# Shaping an antibody against ribonuclease VapC19

How can an antibody grip a surface where charged side chains lie among hydrophobic ones and exposed backbone? Burying nonpolar groups is favorable, but each polar group taken from water needs a new partner. This site on ribonuclease VapC19, from the Terrabacteria group, poses that problem.

Target sequence: MKLIDTTIAVDHLRGEPAAAVLLAELINNGEEIAASELVRFELLAGVRESELAALEAFFSAVVWTLVTEDIARIGGRLARRYRSSHRGIDDVDYLIAATAIVVDADLLTTNVRHFPMFPDLQPPY

Starting antibody Fv: VH: QVQLVQSGAEVKKPGSSVKVSCKASGYTFTDYTISWVRQAPGQGLEWIGGIIPRDGGTNYNAKFQGRVTITVDKSTTTAYMELSSLRSEDTAVYFCARSSIYSGGSRLDVWGQGTTVTVSS VL: DIQMTQSPSSLSASVGDRVTITCKASQSIDIALAWYQQKPGKAPKFLIYAADRLGSGVPDRFSGSGSGTDFTLTISSLQPEDFATYFCQQNGEGVRTFGQGTKLEIK

Computed backbone of the complex, before any changes:
């Protein structure tokens, strides 16, 4: 299972070739593509009316994860550990990191500096 | 099948160097870090350092800084650890192990079989 | 560097016993802790990540707990194949360090 964040989803929706190749390879290999419902929130908050149909089609291809109590607790602890030493990390990023931990998923993001709890994390493109 | 296969046992004299290889197969080499961990006889595990094959970035335990060099050859999917100025306390089994670059390197999920390095005069 | 101290150094137990091994970090590592099992003559095997999350294929008699500086590995009902040495490892920032190990012997 691969967990994507908003950066990967936005790149795909904007037609970035590297994102299209990544997602196509995951599908061809039989991998599930998952995302937090927080990513759904962020995408809907930024979408233009003309883009809604394409966005909903993208949503249908993703396995969506709820923000559970477990995720909230871990995300809050990660935020307390890193927010003083790593400024600019949003609460959503901590909750996405917590989601990856709880569901045991690999995290795919282009914004790796926002995930200091994963010190060896690399972008997929 | 995912494998890490290490080079054979080495017997070395004090002051010399050893270079241990770790050949990876069965997975995309550039999607995983390679770490080196040693274990002296009857002792615990000691992390030496690691490398990210995609960009060659290394991180070393300060105890070994200046004596250890970790490298990769992406064309042969092989990692190397070279330890110089060997002493008798460097006698150990040396393991390589991998961790996904997408999981943040928190899990050494596949290990090599180990390479025994004996340092004696 | 963050030092990891395990206790006990060794223990003996019978099949079916509940076994508890502790690990203490010299400073807070929050949940950045893993547990490994090593049998004699073998490479270590990954058990637990993020202090309490079981790795794939790890029997559910293994459990982890703790946060901050104090962590525990528990085997709820010891099996003959659980005879091994157990290591904790911190993976918070940069340098990884292991505890000295706990040798579990079965009577």
């Amino acid at each position: 299972m691969k967990l994507i964040d908003t950066t990967i989803a936005v790149d795909h929706l904007r037609g970035e070739p590297a994102a299209a190749v990544l997602l196509a390879e995951l599908i061809n290999n039989g991998e599930e593509i998952a995302a937090s419902e927080l990513v759904r929130f962020e995408l809907l908050a930024g979408v233009r009316e003309s883009e809604l149909a394409a966005l909903e089609a993208f949503f249908s291809a993703v396995v969506w994860t709820l923000v559970t109590e477990d995720i909230a607790r871990i995300g809050g602890r990660l935020a307390r550990r890193y927010r003083s030493s790593h400024r600019g990390i949003d609460d959503v990023d901590y909750l996405i990191a917590a989601t990856a931990i709880v569901v045991d998923a690999d995290l795919l993001t282009t914004n790796v500096r926002h995930f200091p709890m994963f010190p060896d994390l690399q972008p997929p493109y | 099948q995912v494998q890490l296969v290490q080079s054979g046992a080495e017997v070395k004299k004090p002051g010399s160097s050893v270079k241990v290889s770790c050949k990876a197969s069965g997975y995309t080499f550039t999607d995983y870090t390679i770490s080196w961990v040693r274990q002296a006889p009857g002792q615990g595990l000691e992390w030496i350092g690691g490398i990210i094959p995609r960009d060659g970035g290394t991180n070393y335990n300060a105890k070994f800084q200046g004596r250890v060099t970790i490298t990769v050859d992406k064309s042969t999917t092989t990692a190397y650890m070279e330890l110089s100025s060997l002493r008798s306390e460097d006698t150990a089994v040396y393991f390589c192990a991998r961790s996904s670059i997408y999981s943040g390197g928190s899990r050494l999920d596949v290990w090599g079989q180990g390479t025994t390095v004996t340092v004696s005069s | 560097d963050i030092q990891m101290t395990q206790s006990p150094s060794s223990l003996s137990a019978s099949v079916g016993d509940r076994v508890t091994i502790t690990c203490k970090a010299s400073q807070s590592i929050d949940i950045a802790l893993a547990w490994y099992q090593q049998k004699p003559g073998k490479a270590p095997k990954f058990l637990i990540y993020a202090a309490d999350r079981l790795g794939s294929g790890v029997p559910d008699r293994f459990s982890g707990s703790g946060s901050g500086t104090d962590f525990t590995l528990t085997i709820s009902s010891l099996q003959p194949e659980d005879f091994a040495t157990y290591f904790c490892q911190q993976n918070g920032e940069g340098v990884r360090t292991f505890g000295q190990g706990t040798k579990l012997e079965i009577k």

All structures and binding outcomes here are computed, and none is measured. Heavy- and light-chain residues carry the prefixes H: and L:, while unprefixed residues belong to the target. Numbering is sequential along each chain. Each design is made from, and compared with, the running best.

## The heavy-chain loops

For this binder, H:Ser100→Glu is predicted to hinder binding. The serine, in CDR-H3, grazes Asp106, and the variant cannot be placed reliably on the target. A longer, negative side chain may be repelled by that aspartate.

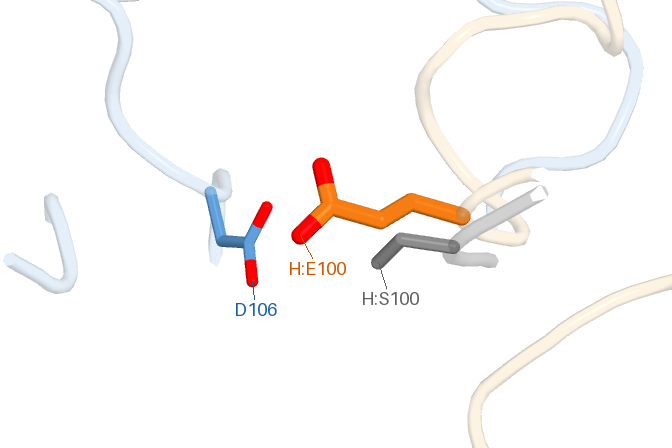
H:Ser100→Glu beside Asp106, overlaid on the earlier pose, with the old side chain gray, the new one orange and the target blue. Here and below, any dashes link polar atoms that lie close in one sampled model; the text goes by what most predictions agree on, which may be fewer bonds.

The H:Arg54→Asp variant is expected to show weaker binding than the running best. This CDR-H2 arginine donates a hydrogen bond to the Pro123 backbone. Aspartate has neither the reach nor a side-chain donor, which may explain the variant's uncertain placement.

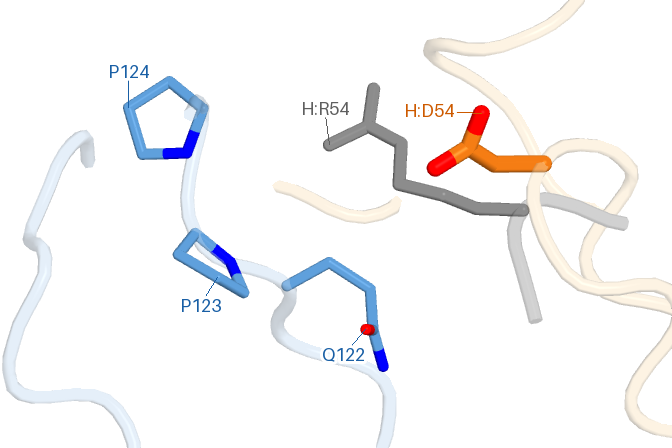
H:Arg54→Asp near Gln122, Pro123 and Pro124.

With H:Tyr102→Trp present, the binder's modelled hold on the target loosens. The tyrosine rests against Asp106, Leu108 and Pro124, while its backbone hydrogen-bonds to that of Leu107 in a target strand. No dependable complex emerges with tryptophan, whose larger ring may fit this space poorly.

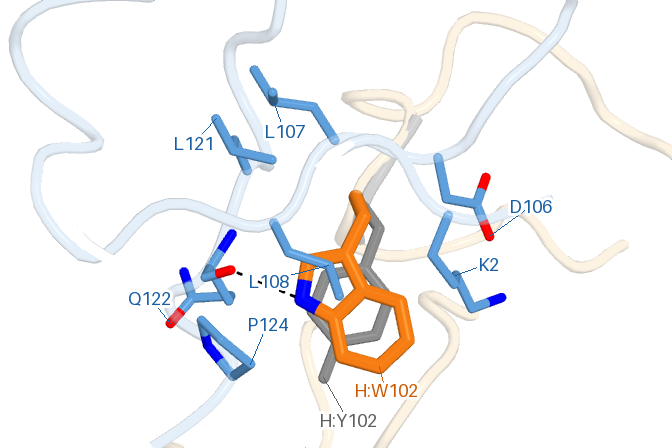
H:Tyr102→Trp among Asp106, Leu107, Leu108 and Pro124.

For the H:Gly105→Phe variant, the predicted strength of binding grows. Glycine only brushes Asp120, whereas phenylalanine lies against target Ile101 and Phe118, probably burying hydrophobic surface. H:Ser100 also gains a hydrogen bond to Asp106. This mutation is carried forward.

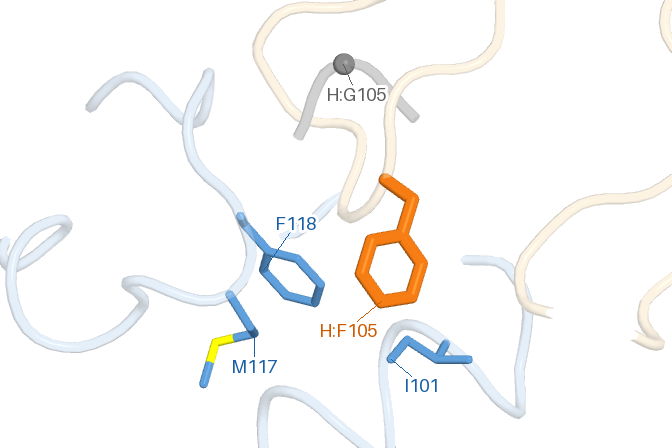
H:Gly105→Phe with target Ile101, Met117 and Phe118, the earlier binder overlaid on the new pose.

## CDR-H3 and its surroundings

For this binder, H:Ile101→Tyr is predicted to hinder binding severely. The isoleucine meets Gln122 through both packing and a main-chain hydrogen bond. The variant's position is unresolved, but a bulky ring could push the two backbones apart.

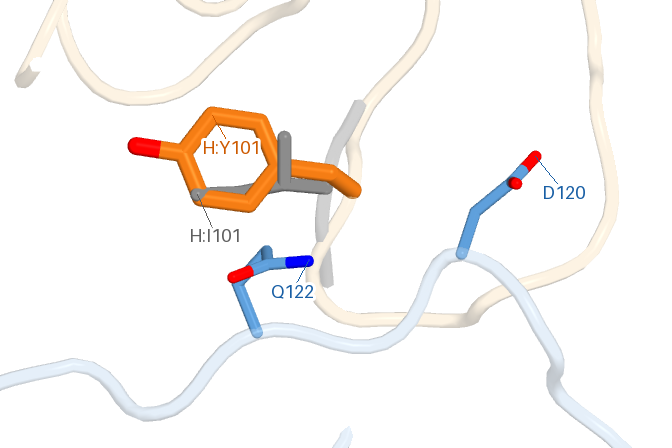
H:Ile101→Tyr beside Asp120 and Gln122.

The H:Thr33→Ile + H:Tyr102→Asp + H:Ser103→Gly variant is expected to bind far more weakly than the running best. The CDR-H1 threonine contacts Asp120, and the serine lightly touches Asp106 and Leu121. Replacing the tyrosine ring with an acid near Asp106 is a plausible cause, although the structure is uncertain and the mutations cannot be separated.

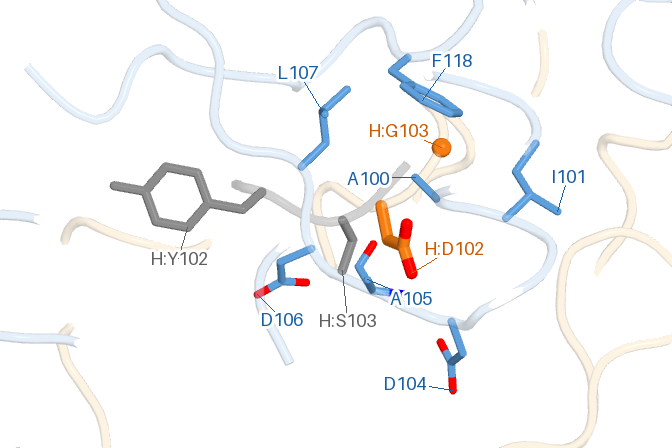
H:Tyr102→Asp + H:Ser103→Gly on the earlier pose, near Asp104, Asp106 and Leu107.

With H:Tyr102→Lys + H:Arg107→His + L:Glu93→Trp present, the computed hold loosens greatly. In the running best, H:Arg107 forms a salt bridge with Asp104, and L:Glu93 forms one with Arg81. Mostly neutral histidine and uncharged tryptophan are unlikely to sustain these pairs, and lysine lacks the tyrosine's flat face. No trustworthy arrangement shows which matters most.

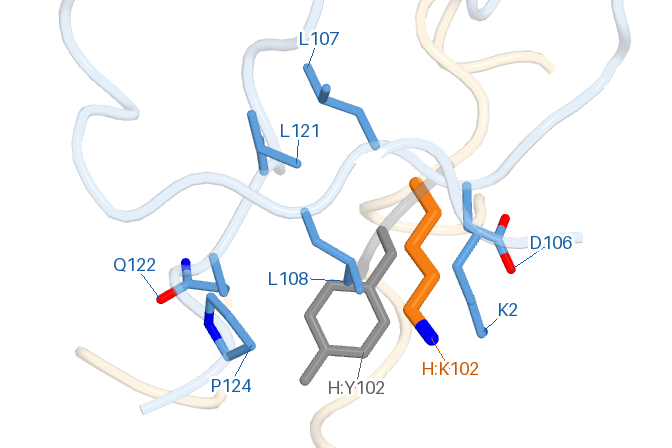
H:Tyr102→Lys among Asp106, Leu107, Leu108 and Pro124.

For H:Ile52→Phe + H:Tyr102→Val + H:Arg107→His, the predicted strength of binding shrinks sharply. This design enlarges a CDR-H2 residue lying against Gln122, removes the tyrosine ring and again endangers the Asp104 salt bridge. Its binding mode is unclear, and any of the three may contribute.

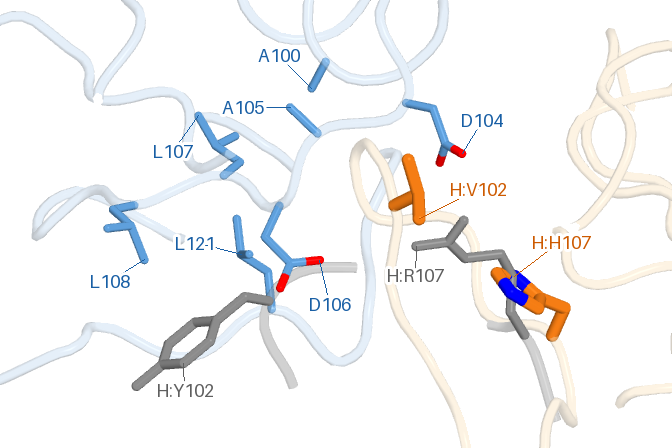
H:Tyr102→Val + H:Arg107→His on the earlier pose, with Asp104, Asp106 and Leu108.

On its own, H:Tyr102→Ile is predicted to hinder binding severely. The variant finds no convincing fit in place of the tyrosine's contacts along the strand. Taken with the tryptophan result, this suggests that the site favors tyrosine's particular shape, and that hydrophobicity alone is insufficient.

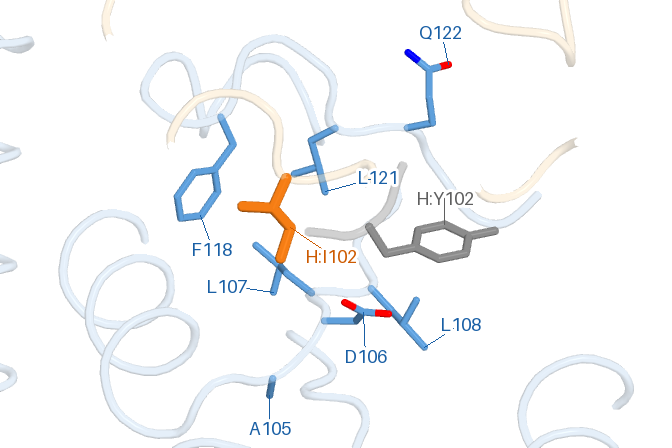
H:Tyr102→Ile on the earlier pose, beside Asp106, Leu107 and Leu108.

## The light chain and the target helices

The H:Ser100→Tyr + L:Ile31→Met + L:Arg53→Met variant is expected to show far weaker binding than the running best. Before mutation, the serine hydrogen-bonds to Asp106, the isoleucine contacts target Ile101, and the CDR-L2 arginine pairs with Asp70 while resting on Val102. The new complex is poorly defined, so lost charge pairing and crowding both remain possible causes.

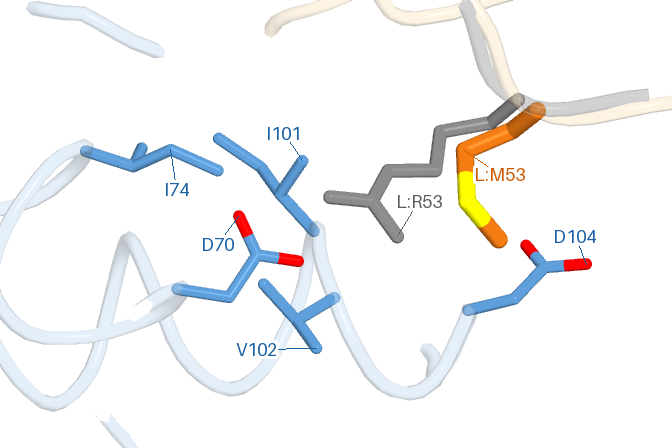
L:Arg53→Met on the earlier pose, near Asp70, Ile74 and Val102.

With H:Ile101→Tyr + H:Tyr102→Ile + L:Arg53→His present, the modelled hold loosens greatly. Each heavy-chain mutation is already unfavorable alone, and histidine probably gives up the Asp70 salt bridge. Its own effect cannot be isolated here, and the variant's contacts are undetermined.

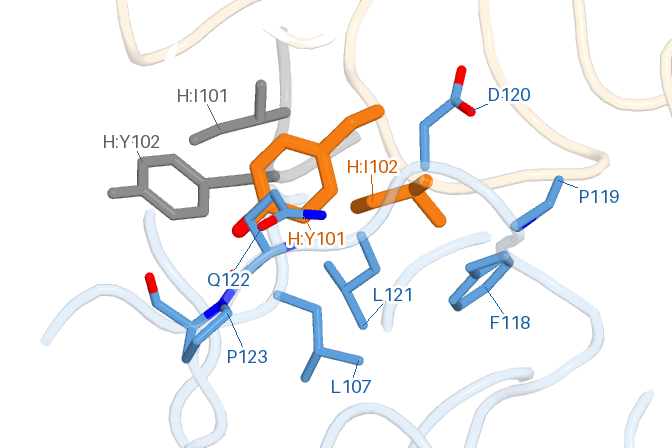
H:Ile101→Tyr + H:Tyr102→Ile on the earlier pose, with Leu107, Asp120 and Gln122.

For the L:Ile31→His variant, the computed strength of binding shrinks sharply. This CDR-L1 isoleucine makes a nonpolar contact with target Ile101. A polar ring may suit that helical surface badly, though no reliable structure is available to confirm it.

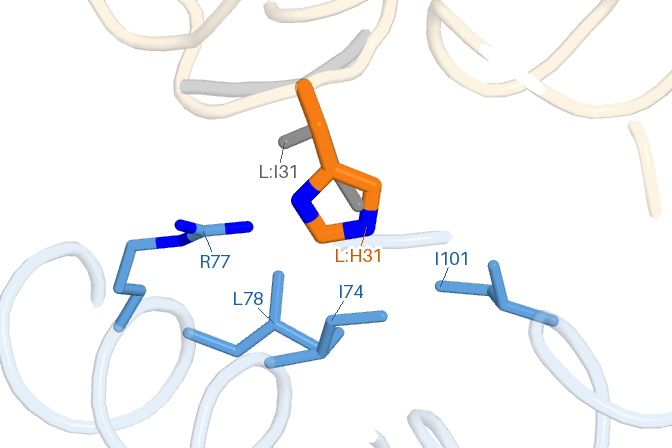
L:Ile31→His on the earlier pose, among target Ile74, Arg77, Leu78 and Ile101.

## The CDR-H3 tip and the interface rim

For this binder, H:Ser103→Tyr + H:Gly104→Ile + H:Phe105→Met is predicted to hinder binding severely. The serine and glycine only skim the target, the latter at Phe118, while phenylalanine covers the hydrophobic patch. The variant has no settled placement. Added bulk, lost glycine flexibility or removal of the ring could each be responsible.

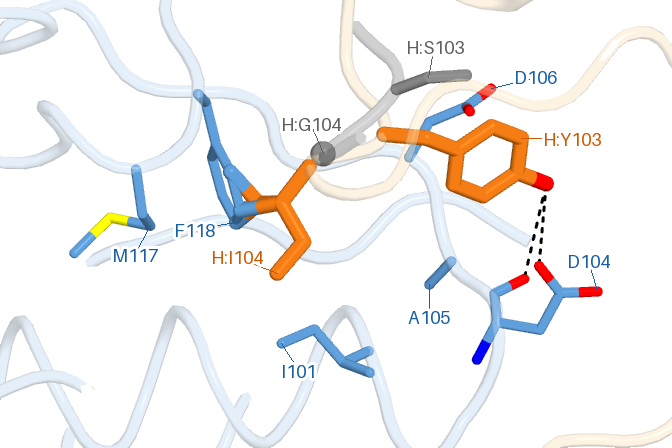
H:Ser103→Tyr + H:Gly104→Ile near Asp104, Asp106 and Phe118.

The H:Ser103→Arg variant is expected to show far stronger binding than the running best. Where serine scarcely reaches Asp106, arginine forms salt bridges with Asp104 and Asp106, hydrogen-bonds to the Asp104 backbone and lies across Ala105. Its length and positive charge appear well matched to this acidic pair.

Elsewhere, H:Ile52 and H:Ile101 gain contact with Asp120, and H:Asp55 hydrogen-bonds to Gln122. The H:Ile101 backbone bond to Gln122, the H:Phe105 contact with Phe118 and the L:Glu93 bridge to Arg81 drop out. The mutation is kept.

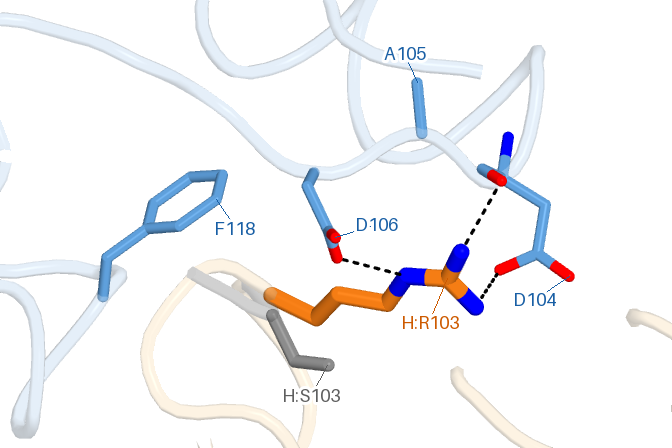
H:Ser103→Arg with Asp104, Ala105, Asp106 and Phe118.

With H:Thr33→Leu + H:Leu108→Phe + L:Gly92→Asp present, the modelled hold tightens. In CDR-L3, the glycine's backbone hydrogen bond to Arg81 gives way to an aspartate salt bridge. H:Leu33 loses the threonine's contact with Asp120, and neither residue at H:108 touches the target consistently.

H:Ile52 shifts from Asp120 back to Gln122, which H:Tyr102 now contacts too. H:Ile101 leaves Asp120 and regains its backbone bond, while H:Asp55 releases Gln122. The new salt bridge may explain the gain, but no mutation is tested alone. All three are retained.

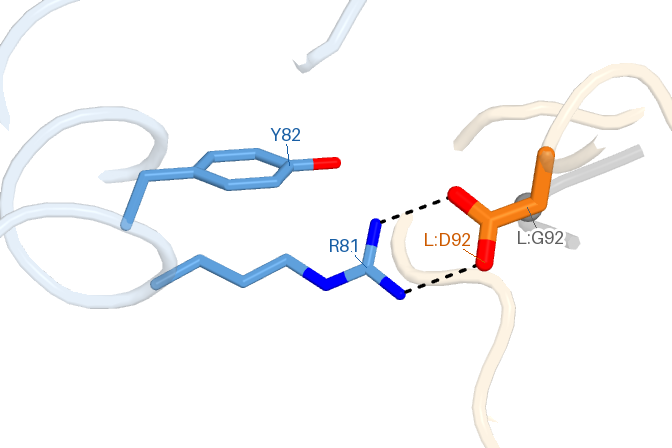
L:Gly92→Asp beside Arg81 and Tyr82.

## The whole interface

The best design overall carries H:Thr33→Leu + H:Ser103→Arg + H:Gly105→Phe + H:Leu108→Phe + L:Gly92→Asp. Its interface is modelled with confidence, and it is predicted to bind far better than the start.

Final sequence: VH: QVQLVQSGAEVKKPGSSVKVSCKASGYTFTDYLISWVRQAPGQGLEWIGGIIPRDGGTNYNAKFQGRVTITVDKSTTTAYMELSSLRSEDTAVYFCARSSIYRGFSRFDVWGQGTTVTVSS VL: DIQMTQSPSSLSASVGDRVTITCKASQSIDIALAWYQQKPGKAPKFLIYAADRLGSGVPDRFSGSGSGTDFTLTISSLQPEDFATYFCQQNDEGVRTFGQGTKLEIK

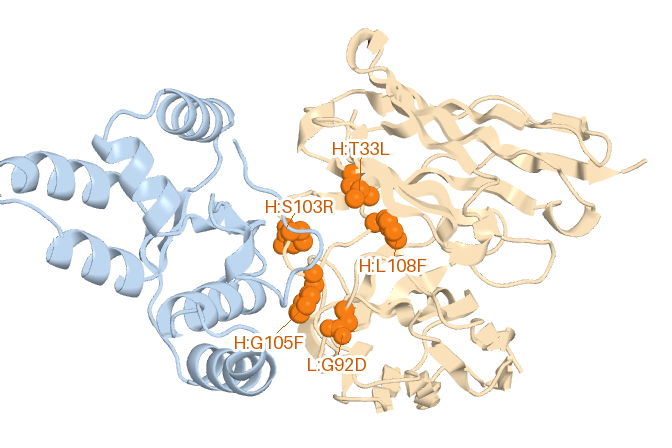
The final complex, with the target pale blue, the binder pale orange and side chains that differ from the start as orange spheres.

The predictions favor a CDR-H3 that pairs with the target backbone through H:Ile101 and H:Tyr102, places arginine at H:103 against Asp104 and Asp106, and covers target Ile101 and Phe118 with phenylalanine at H:105. They also favor a small hydroxyl side chain at H:100, a long hydrogen-bond donor at H:54 and an aliphatic residue at L:31, which rests against Arg77 in the final model.

Complementary charges surround this core, although none is tested singly: H:Arg107 meets Asp104, L:Arg53 meets Asp70, L:Arg96 meets Asp120, L:Asp30 meets Arg77 and L:Asp92 meets Arg81. The predictions argue against acids at H:54 or H:100, a large ring at H:101, histidine at L:31 and every tested replacement of H:Tyr102.